The target was an autophagy-related protein from a flowering plant (Magnoliopsida).

Target sequence: MGKINSFKQEFSLDERRKESQSIIVKYPDRIPVIIEKYSRTDLPELDKKKYLVPRDMSVGQFIHILSSRLRLTPGKALFIFVKNTLPQTASLMTSIYQTYKEEDGFLYMCYSSEKTFG

Starting nanobody, numbered sequentially along the chain: QLQLVESGGGLVQAGGSLRLSCTASGSIDDGGWFRQGPGKEREFVAYILRPGDTPYYADSVKGRFTISRDNAKNTLYLQMNSLKSEDTAVYYCAAMSPSRYYYSVWGKGTRVTVSS

In silico complex, binder last:
Amino acid sequence: MGKINSFKQEFSLDERRKESQSIIVKYPDRIPVIIEKYSRTDLPELDKKKYLVPRDMSVGQFIHILSSRLRLTPGKALFIFVKNTLPQTASLMTSIYQTYKEEDGFLYMCYSSEKTFG
Amino acid sequence: QLQLVESGGGLVQAGGSLRLSCTASGSIDDGGWFRQGPGKEREFVAYILRPGDTPYYADSVKGRFTISRDNAKNTLYLQMNSLKSEDTAVYYCAAMSPSRYYYSVWGKGTRVTVSS
């Protein structure tokens, strides 16, 4: 949905599974996340799209980190989507992962300046 | 694995000051502080970016708190001045590792209690 498929376009399913399995073994306390820009947003590109986040980090905490990484000015909105859904900011990343992880073992999220997803 | 240890918490009277430290076991890219008050969700306090050490603050602490870093010691600091009872919380350090994946970590927290 939108432009969240550049990692999937670059690597085969088997390559992605191997990578996520390796990461999960090496970092069992972390959630492997792929963050990509929504294609219609005016927000800048993140310099890194691959994140390992603590299980007990909330969505809202992750949003603050991403806002800082994007160097957004005060008042500039940042929304994070999973499969056309805006997860609640109080939700833990581990809960989002358990619900939405894809068959390749990654959680895919995209960011936008608008709360509606096309 | 990157480890973070916070220190410097304690009991302080309103109007007083404390300085928190967060020492990392290796290099960090950017980092900051979050806090969790009694019965509240963990909230953003301050963050400092690389390069340029650009600071960002929550509105509730602007002008009172200053974030800084010492890269030679892999340490983040939070100078807290003009403390108020609502600043009472467990303060958590967070940092991002410079690696192939952007690796985020939490510390275990340090308790700050501001008495009236």
């Amino acid at each position: 949905m939108g432009k969240i498929n550049s990692f999937k376009q670059e690597f085969s399913l088997d390559e992605r599974r191997k990578e996520s399995q390796s990461i999960i073994v090496k970092y069992p306390d972390r959630i492997p996340v792929i963050i990509e820009k929504y294609s219609r947003t005016d927000l800048p590109e993140l310099d890194k799209k691959k994140y390992l986040v603590p299980r007990d980090m909330s969505v809202g905490q992750f949003i603050h980190i991403l806002s800082s990484r994007l160097r957004l000015t005060p008042g500039k909105a940042l929304f994070i989507f999973v499969k056309n859904t805006l997860p609640q900011t109080a939700s833990l990343m581990t809960s989002i992962y358990q619900t939405y992880k894809e068959e390749d073992g990654f959680l895919y999220m995209c960011y936008s300046s608008e709360k509606t997803f096309g | 694995q990157l480890q973070l240890v916070e220190s410097g918490g304690g009991l302080v009277q309103a109007g007083g000051s404390l300085r928190l430290s967060c020492t990392a076991s290796g290099s960090i890219d950017d980092g900051g502080w979050f806090r969790q008050g009694p019965g509240k969700e963990r909230e953003f306090v301050a963050y400092i970016l690389r390069p340029g050490d650009t600071p960002y603050y929550a509105d509730s602490v602007k002008g009172r708190f200053t974030i800084s870093r010492d890269n030679a010691k892999n340490t983040l600091y939070l100078q807290m001045n003009s403390l108020k009872s609502e600043d009472t919380a467990v303060y958590y350090c967070a940092a991002m590792s410079p690696s192939r994946y952007y690796y985020s970590v939490w510390g275990k927290g340090t308790r700050v209690t501001v008495s009236s």

All structures and outcomes came from computation, and none was measured in the laboratory.

## Variant 1: V105T

Binder V105, which only grazed target R30 and P54, became threonine. The mutation was expected to enhance affinity, and this variant became the incumbent. T105 hydrogen-bonded to target R30, suggesting that a hydroxyl suited the neighbouring arginine better than a methyl group of similar size.

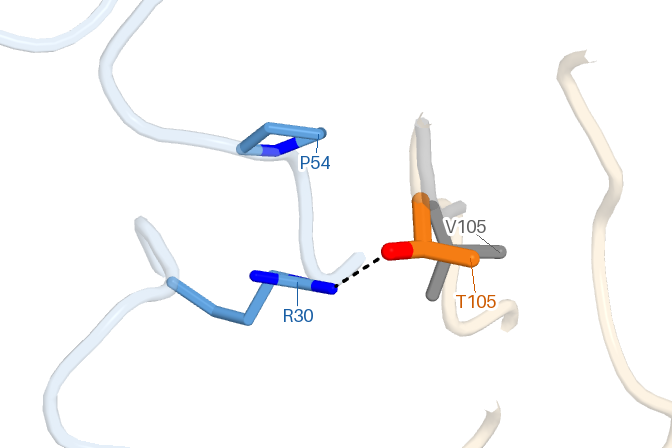
V105T beside target R30 and P54, with the old side chain in gray, the new one in orange and target residues in blue. These views use one predicted model apiece and draw its polar contacts as dashes; the text counts only contacts that most of the models share.

## Variant 2: S104R

Arginine replaced binder S104, whose backbone hydrogen-bonded to target R30 and to the backbone of target L52. This was predicted to be severely damaging, and the incumbent stayed. No reliable binding arrangement emerged. A long, positive side chain may have been hard to accommodate where the two backbones paired.

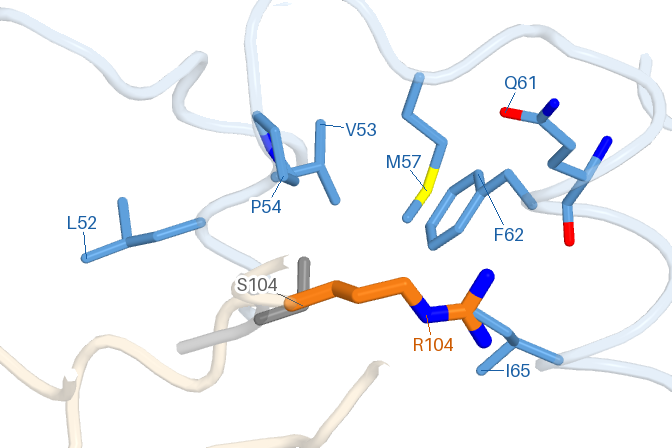
S104R overlaid on the earlier design's pose, near target L52, P54, M57 and I65.

## Variant 3: Y47A and L49W

Binder Y47, resting against target I65 and S68, was cut to alanine, while binder L49, against target S68, R69 and R71, grew to tryptophan. The pair was expected to reduce affinity greatly and was dropped. The nanobody could not be placed with confidence. Lost packing on the target helix, crowding by tryptophan, or both could have been responsible.

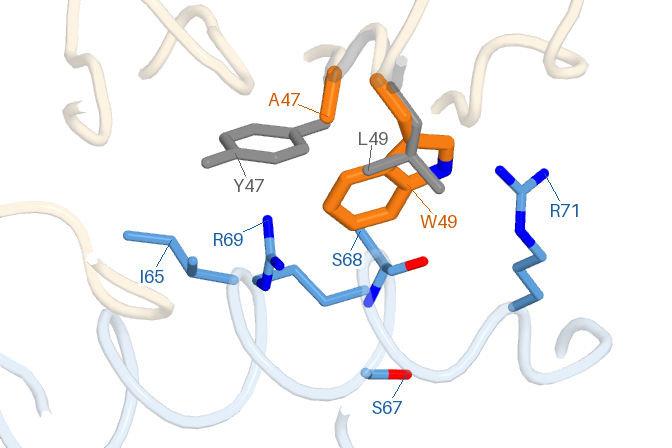
Y47A and L49W overlaid on the earlier design's pose, near target I65, S68, R69 and R71.

## Variant 4: Y102D

Aspartate replaced binder Y102, which lay against target K48, Y51 and R69, hydrogen-bonded to that arginine, and paired its backbone with target K50 and L52. The prediction was a large reduction in affinity, so the incumbent kept tyrosine. There was no dependable complex to inspect. In this version of the binder loop, a negative charge apparently could not make up for the missing ring.

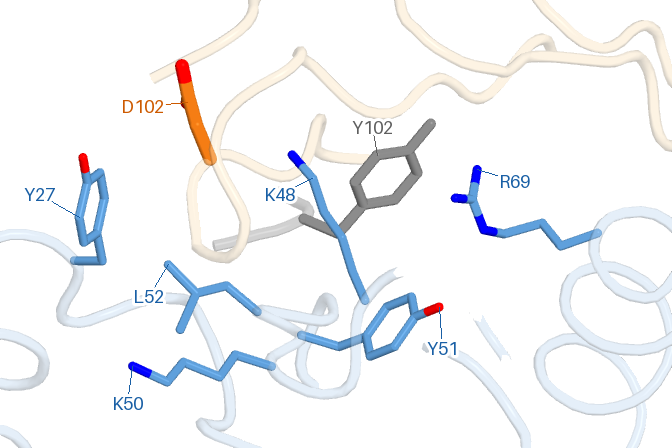
Y102D overlaid on the earlier design's pose, near target K48, Y51 and R69.

## Variant 5: Y47L

Binder Y47 alone was changed to leucine, altering the side chain that covered target I65 and S68. Leucine was predicted to be highly damaging and was not kept. The binding geometry became uncertain. Hydrophobic character alone was probably insufficient here, with the helix better matched by tyrosine's reach and flat face.

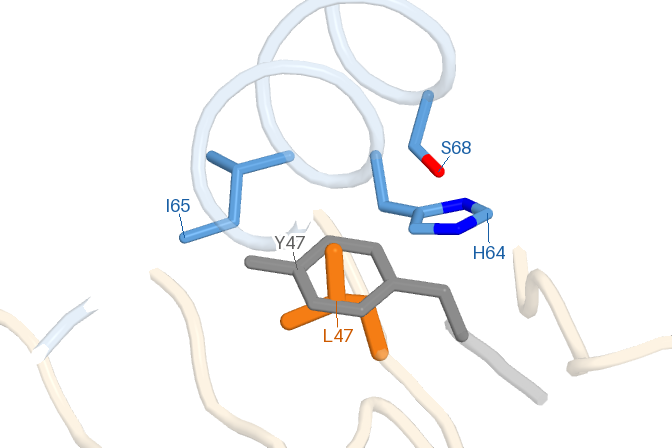
Y47L beside target H64, I65 and S68.

## Variant 6: L49A and Y102W

Alanine replaced binder L49, which touched target S68, R69 and R71, and tryptophan replaced binder Y102, which touched target K48, Y51 and R69. Together they were expected to reduce affinity sharply, leaving the incumbent in place. Without a trustworthy model of the complex, the effect of shrinking one side chain could not be separated from that of enlarging the other.

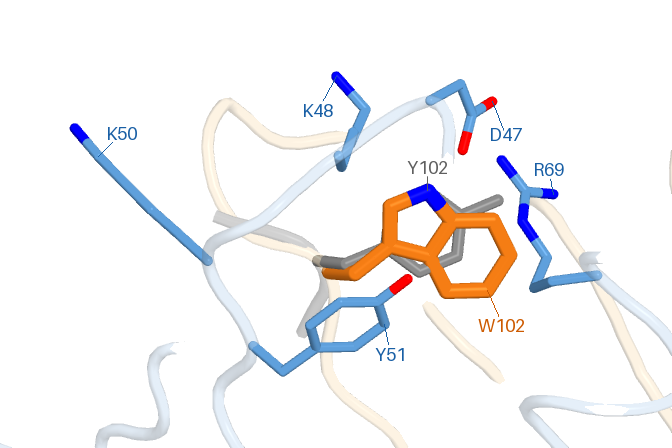
Y102W beside target K48, K50, Y51 and R69.

## Variant 7: Y103T

Binder Y103, which lay against target Y27, R30 and L52 and hydrogen-bonded to the arginine, became threonine. This was predicted to be strongly advantageous, and it joined V105T in the incumbent. T103 retained only the packing against target L52, so the contacts did not explain the gain. One possibility was that a small, β-branched residue favored the extended backbone with which this loop paired with the target strand.

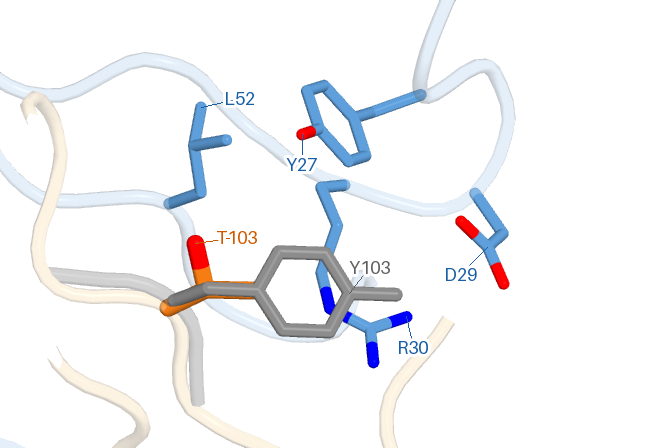
Y103T beside target Y27, D29, R30 and L52.

## Variant 8: T105E

Glutamate replaced binder T105, a hydrogen-bond partner of target R30. Affinity was expected to fall steeply, and threonine stayed. E105 did form a salt bridge with target R30, so the contacts alone did not account for the loss. Both valine and threonine fared better, hinting that the position suited a compact, β-branched residue more than a long, charged one.

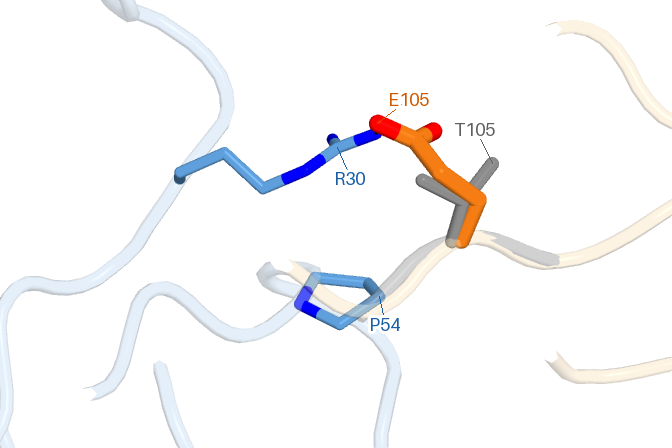
T105E beside target R30 and P54.

## Variant 9: Y101R

Binder Y101 was changed to arginine. The tyrosine had nestled among target E19, I23, K50, Y51, L52 and F106, with a hydrogen bond to the glutamate. The mutation was predicted to be very damaging and was discarded. It yielded no convincing bound structure. Despite target E19, the pocket was largely nonpolar and bordered by a lysine, probably a poor setting for a positive charge.

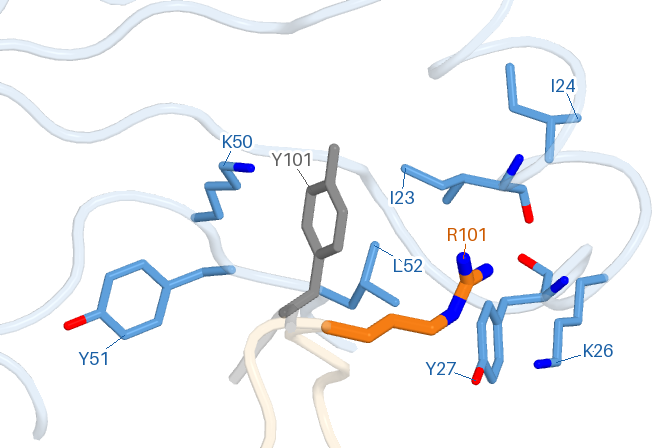
Y101R overlaid on the earlier design's pose, near target I23, Y27, K50 and L52.

## Variant 10: P51K and G52D

Lysine replaced binder P51, whose backbone hydrogen-bonded to target R71, and aspartate replaced binder G52, which had no consistent target contact. The pair was expected to enhance affinity, and both mutations were carried forward. Binder D52 formed a salt bridge with target R71, which binder K51 merely brushed, while binder L49 lost contact with target R69. The salt bridge was a plausible source of the gain, although neither mutation was tested alone.

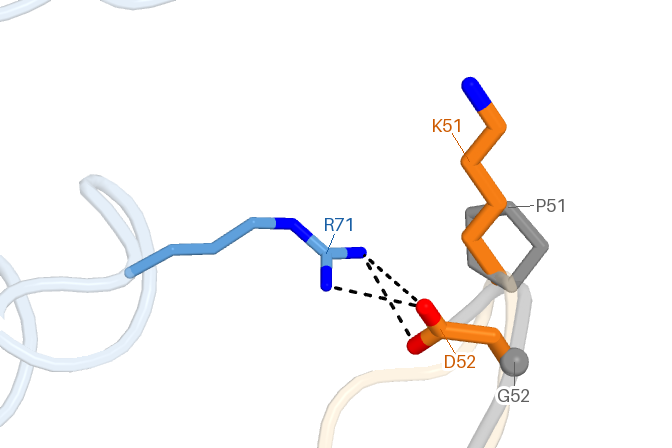
P51K and G52D beside target R71.

## Variant 11: D30T

Binder D30, which packed against target R69 and formed a salt bridge with it, became threonine. Predicted to be heavily damaging, the mutation was set aside. T30 offered target R69 only a hydrogen bond. Elsewhere, binder M96 gained contact with target R69 and binder Y102 with target D47, while binder T54 lost its hydrogen bond to target R71. A neutral hydroxyl seemed a poor substitute for a charge opposite the arginine.

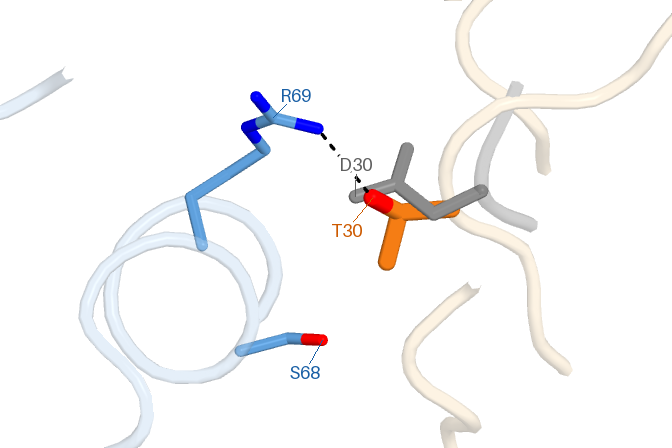
D30T beside target S68 and R69.

## Variant 12: Y56F

Phenylalanine replaced binder Y56, which leaned on target S68 and R71. The mutation was predicted to be tolerated, with essentially no change, and the incumbent was retained. F56 touched the same residues, implying that the ring supplied the contact and the hydroxyl added little.

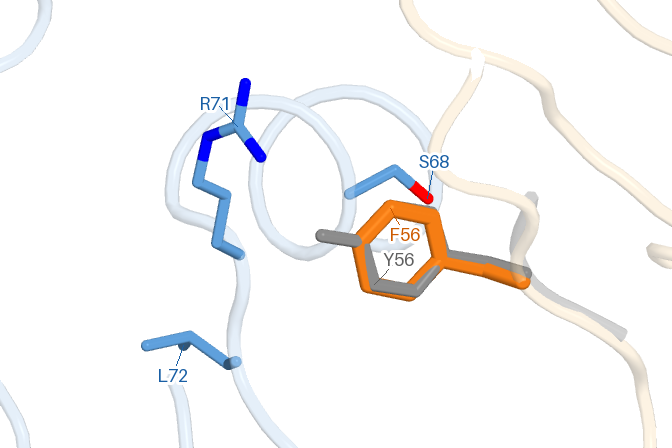
Y56F beside target S68, R71 and L72.

## Variant 13: Y47A and Y101W

Binder Y47, on target I65 and S68, became alanine, and binder Y101, in the pocket around target E19, I23 and L52, became tryptophan. This combination was expected to reduce affinity substantially, and neither mutation was kept.

A47 scarcely reached target S68, and both it and binder F34 lost contact with target I65. W101 preserved the tyrosine's contacts, including the hydrogen bond to target E19, and extended to target P32 and I34. Given the result for Y47L, lost helix packing was the likelier cause, but tryptophan's own effect remained unresolved.

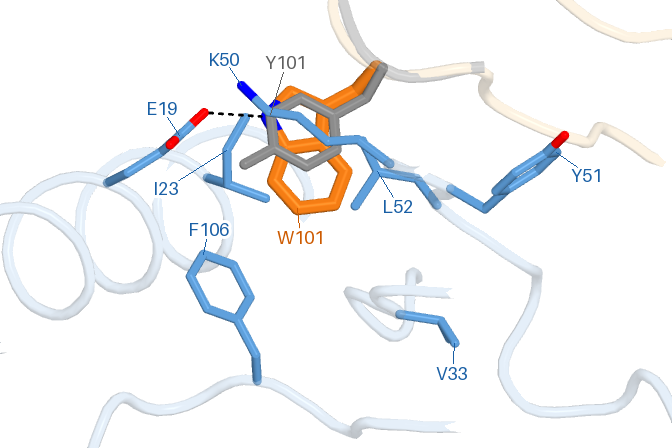
Y101W among target E19, I23, K50, L52 and F106.

## Variant 14: Y102R

Arginine replaced binder Y102, still lying against target K48, Y51 and R69. It was predicted to be severely damaging, and the incumbent stood. No bound arrangement could be assigned with confidence. Repulsion from target K48 and R69 was a reasonable explanation.

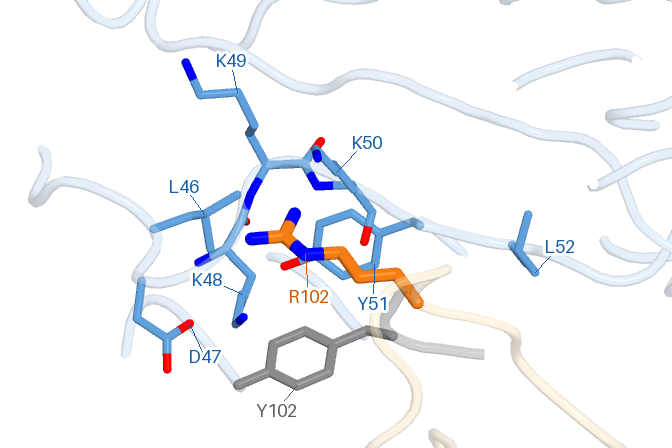
Y102R overlaid on the earlier design's pose, near target D47, K48, K50 and Y51.

## Variant 15: Y102D

Aspartate again replaced binder Y102 next to target K48, Y51 and R69, now in an incumbent that had acquired Y103T, P51K and G52D. Here the mutation was expected to enhance affinity, and it was adopted.

D102 formed salt bridges with target K48 and R69, while preserving packing against target K48 and Y51 and backbone pairing with target K50 and L52. Binder M96 also gained contact with target R69. Charge complementarity probably helped, but the contrast with variant 4 showed that the outcome depended on the surrounding sequence. The adjacent Y103T may have let the loop accommodate aspartate, although its influence was not separated from that of P51K and G52D.

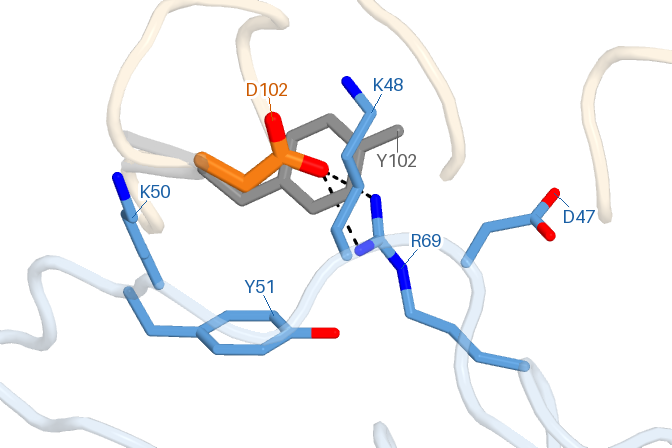
Y102D beside target K48, K50, Y51 and R69.

## Variant 16: D102E and S104Y

Binder D102, salt-bridged to target K48 and R69, was lengthened to glutamate. Binder S104, whose backbone bonded to target R30 and L52, became tyrosine. The pair was expected to reduce affinity and was not carried forward.

Both positions kept their contacts, and Y104 added packing against target Y51, P54 and I65. Binder L49 regained contact with target R69, but binder D29 lost its salt bridge to that arginine and binder D30 its packing against it. Binder M96 also lost contact with target Y51. The larger side chains may have disturbed the neighbouring interactions, though neither could be blamed individually.

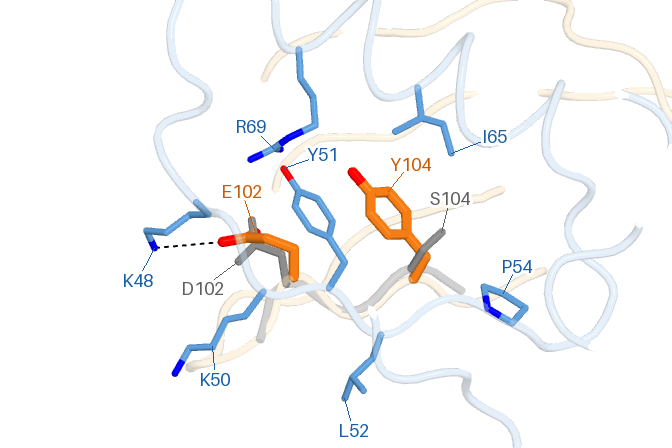
D102E and S104Y among target K48, Y51, P54, I65 and R69.

## The resulting design

Variant 15 was the best overall. It carried P51K, G52D, Y102D, Y103T and V105T, which together were expected to enhance affinity greatly over the start, and its interface was modelled with confidence.

Final sequence: QLQLVESGGGLVQAGGSLRLSCTASGSIDDGGWFRQGPGKEREFVAYILRKDDTPYYADSVKGRFTISRDNAKNTLYLQMNSLKSEDTAVYYCAAMSPSRYDTSTWGKGTRVTVSS

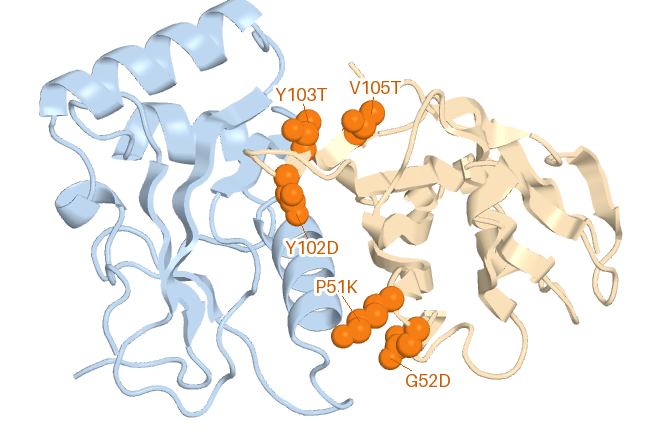
The whole final complex, with the target in pale blue, the binder in pale orange and side chains that differ from the start as orange spheres.

## What the predictions favored

The predictions favored a binder loop that paired with the target strand at K50 and L52 through the backbone of binder positions 102 and 104. Along that loop, they preferred tyrosine in the pocket at 101, a small serine at 104, and compact threonines at 103 and 105, the latter hydrogen-bonding to target R30. Binder R100 formed a salt bridge with target E19, and binder W106 covered target P54, M57 and Q61, but neither was varied.

The target's basic residues were best met with short acidic side chains: binder D29 and D30 opposite target R69, binder D102 between target K48 and R69, and binder D52, introduced with K51, opposite target R71. Aspartate at 102 was favored only once the mutations at binder positions 51, 52 and 103 were present. Against the target helix at I65 and S68, the predictions favored keeping binder Y47, while binder position 56 accepted either tyrosine or phenylalanine.

The binder mutations to avoid were arginine at 101, 102 or 104, glutamate at 105, a neutral threonine at 30, and smaller side chains at 47. Mutations at 49, tryptophan at 101 or 102, and D102E with S104Y appeared only in unfavorable pairs, so their individual effects remained open. Additional contacts alone were an unreliable guide to predicted affinity.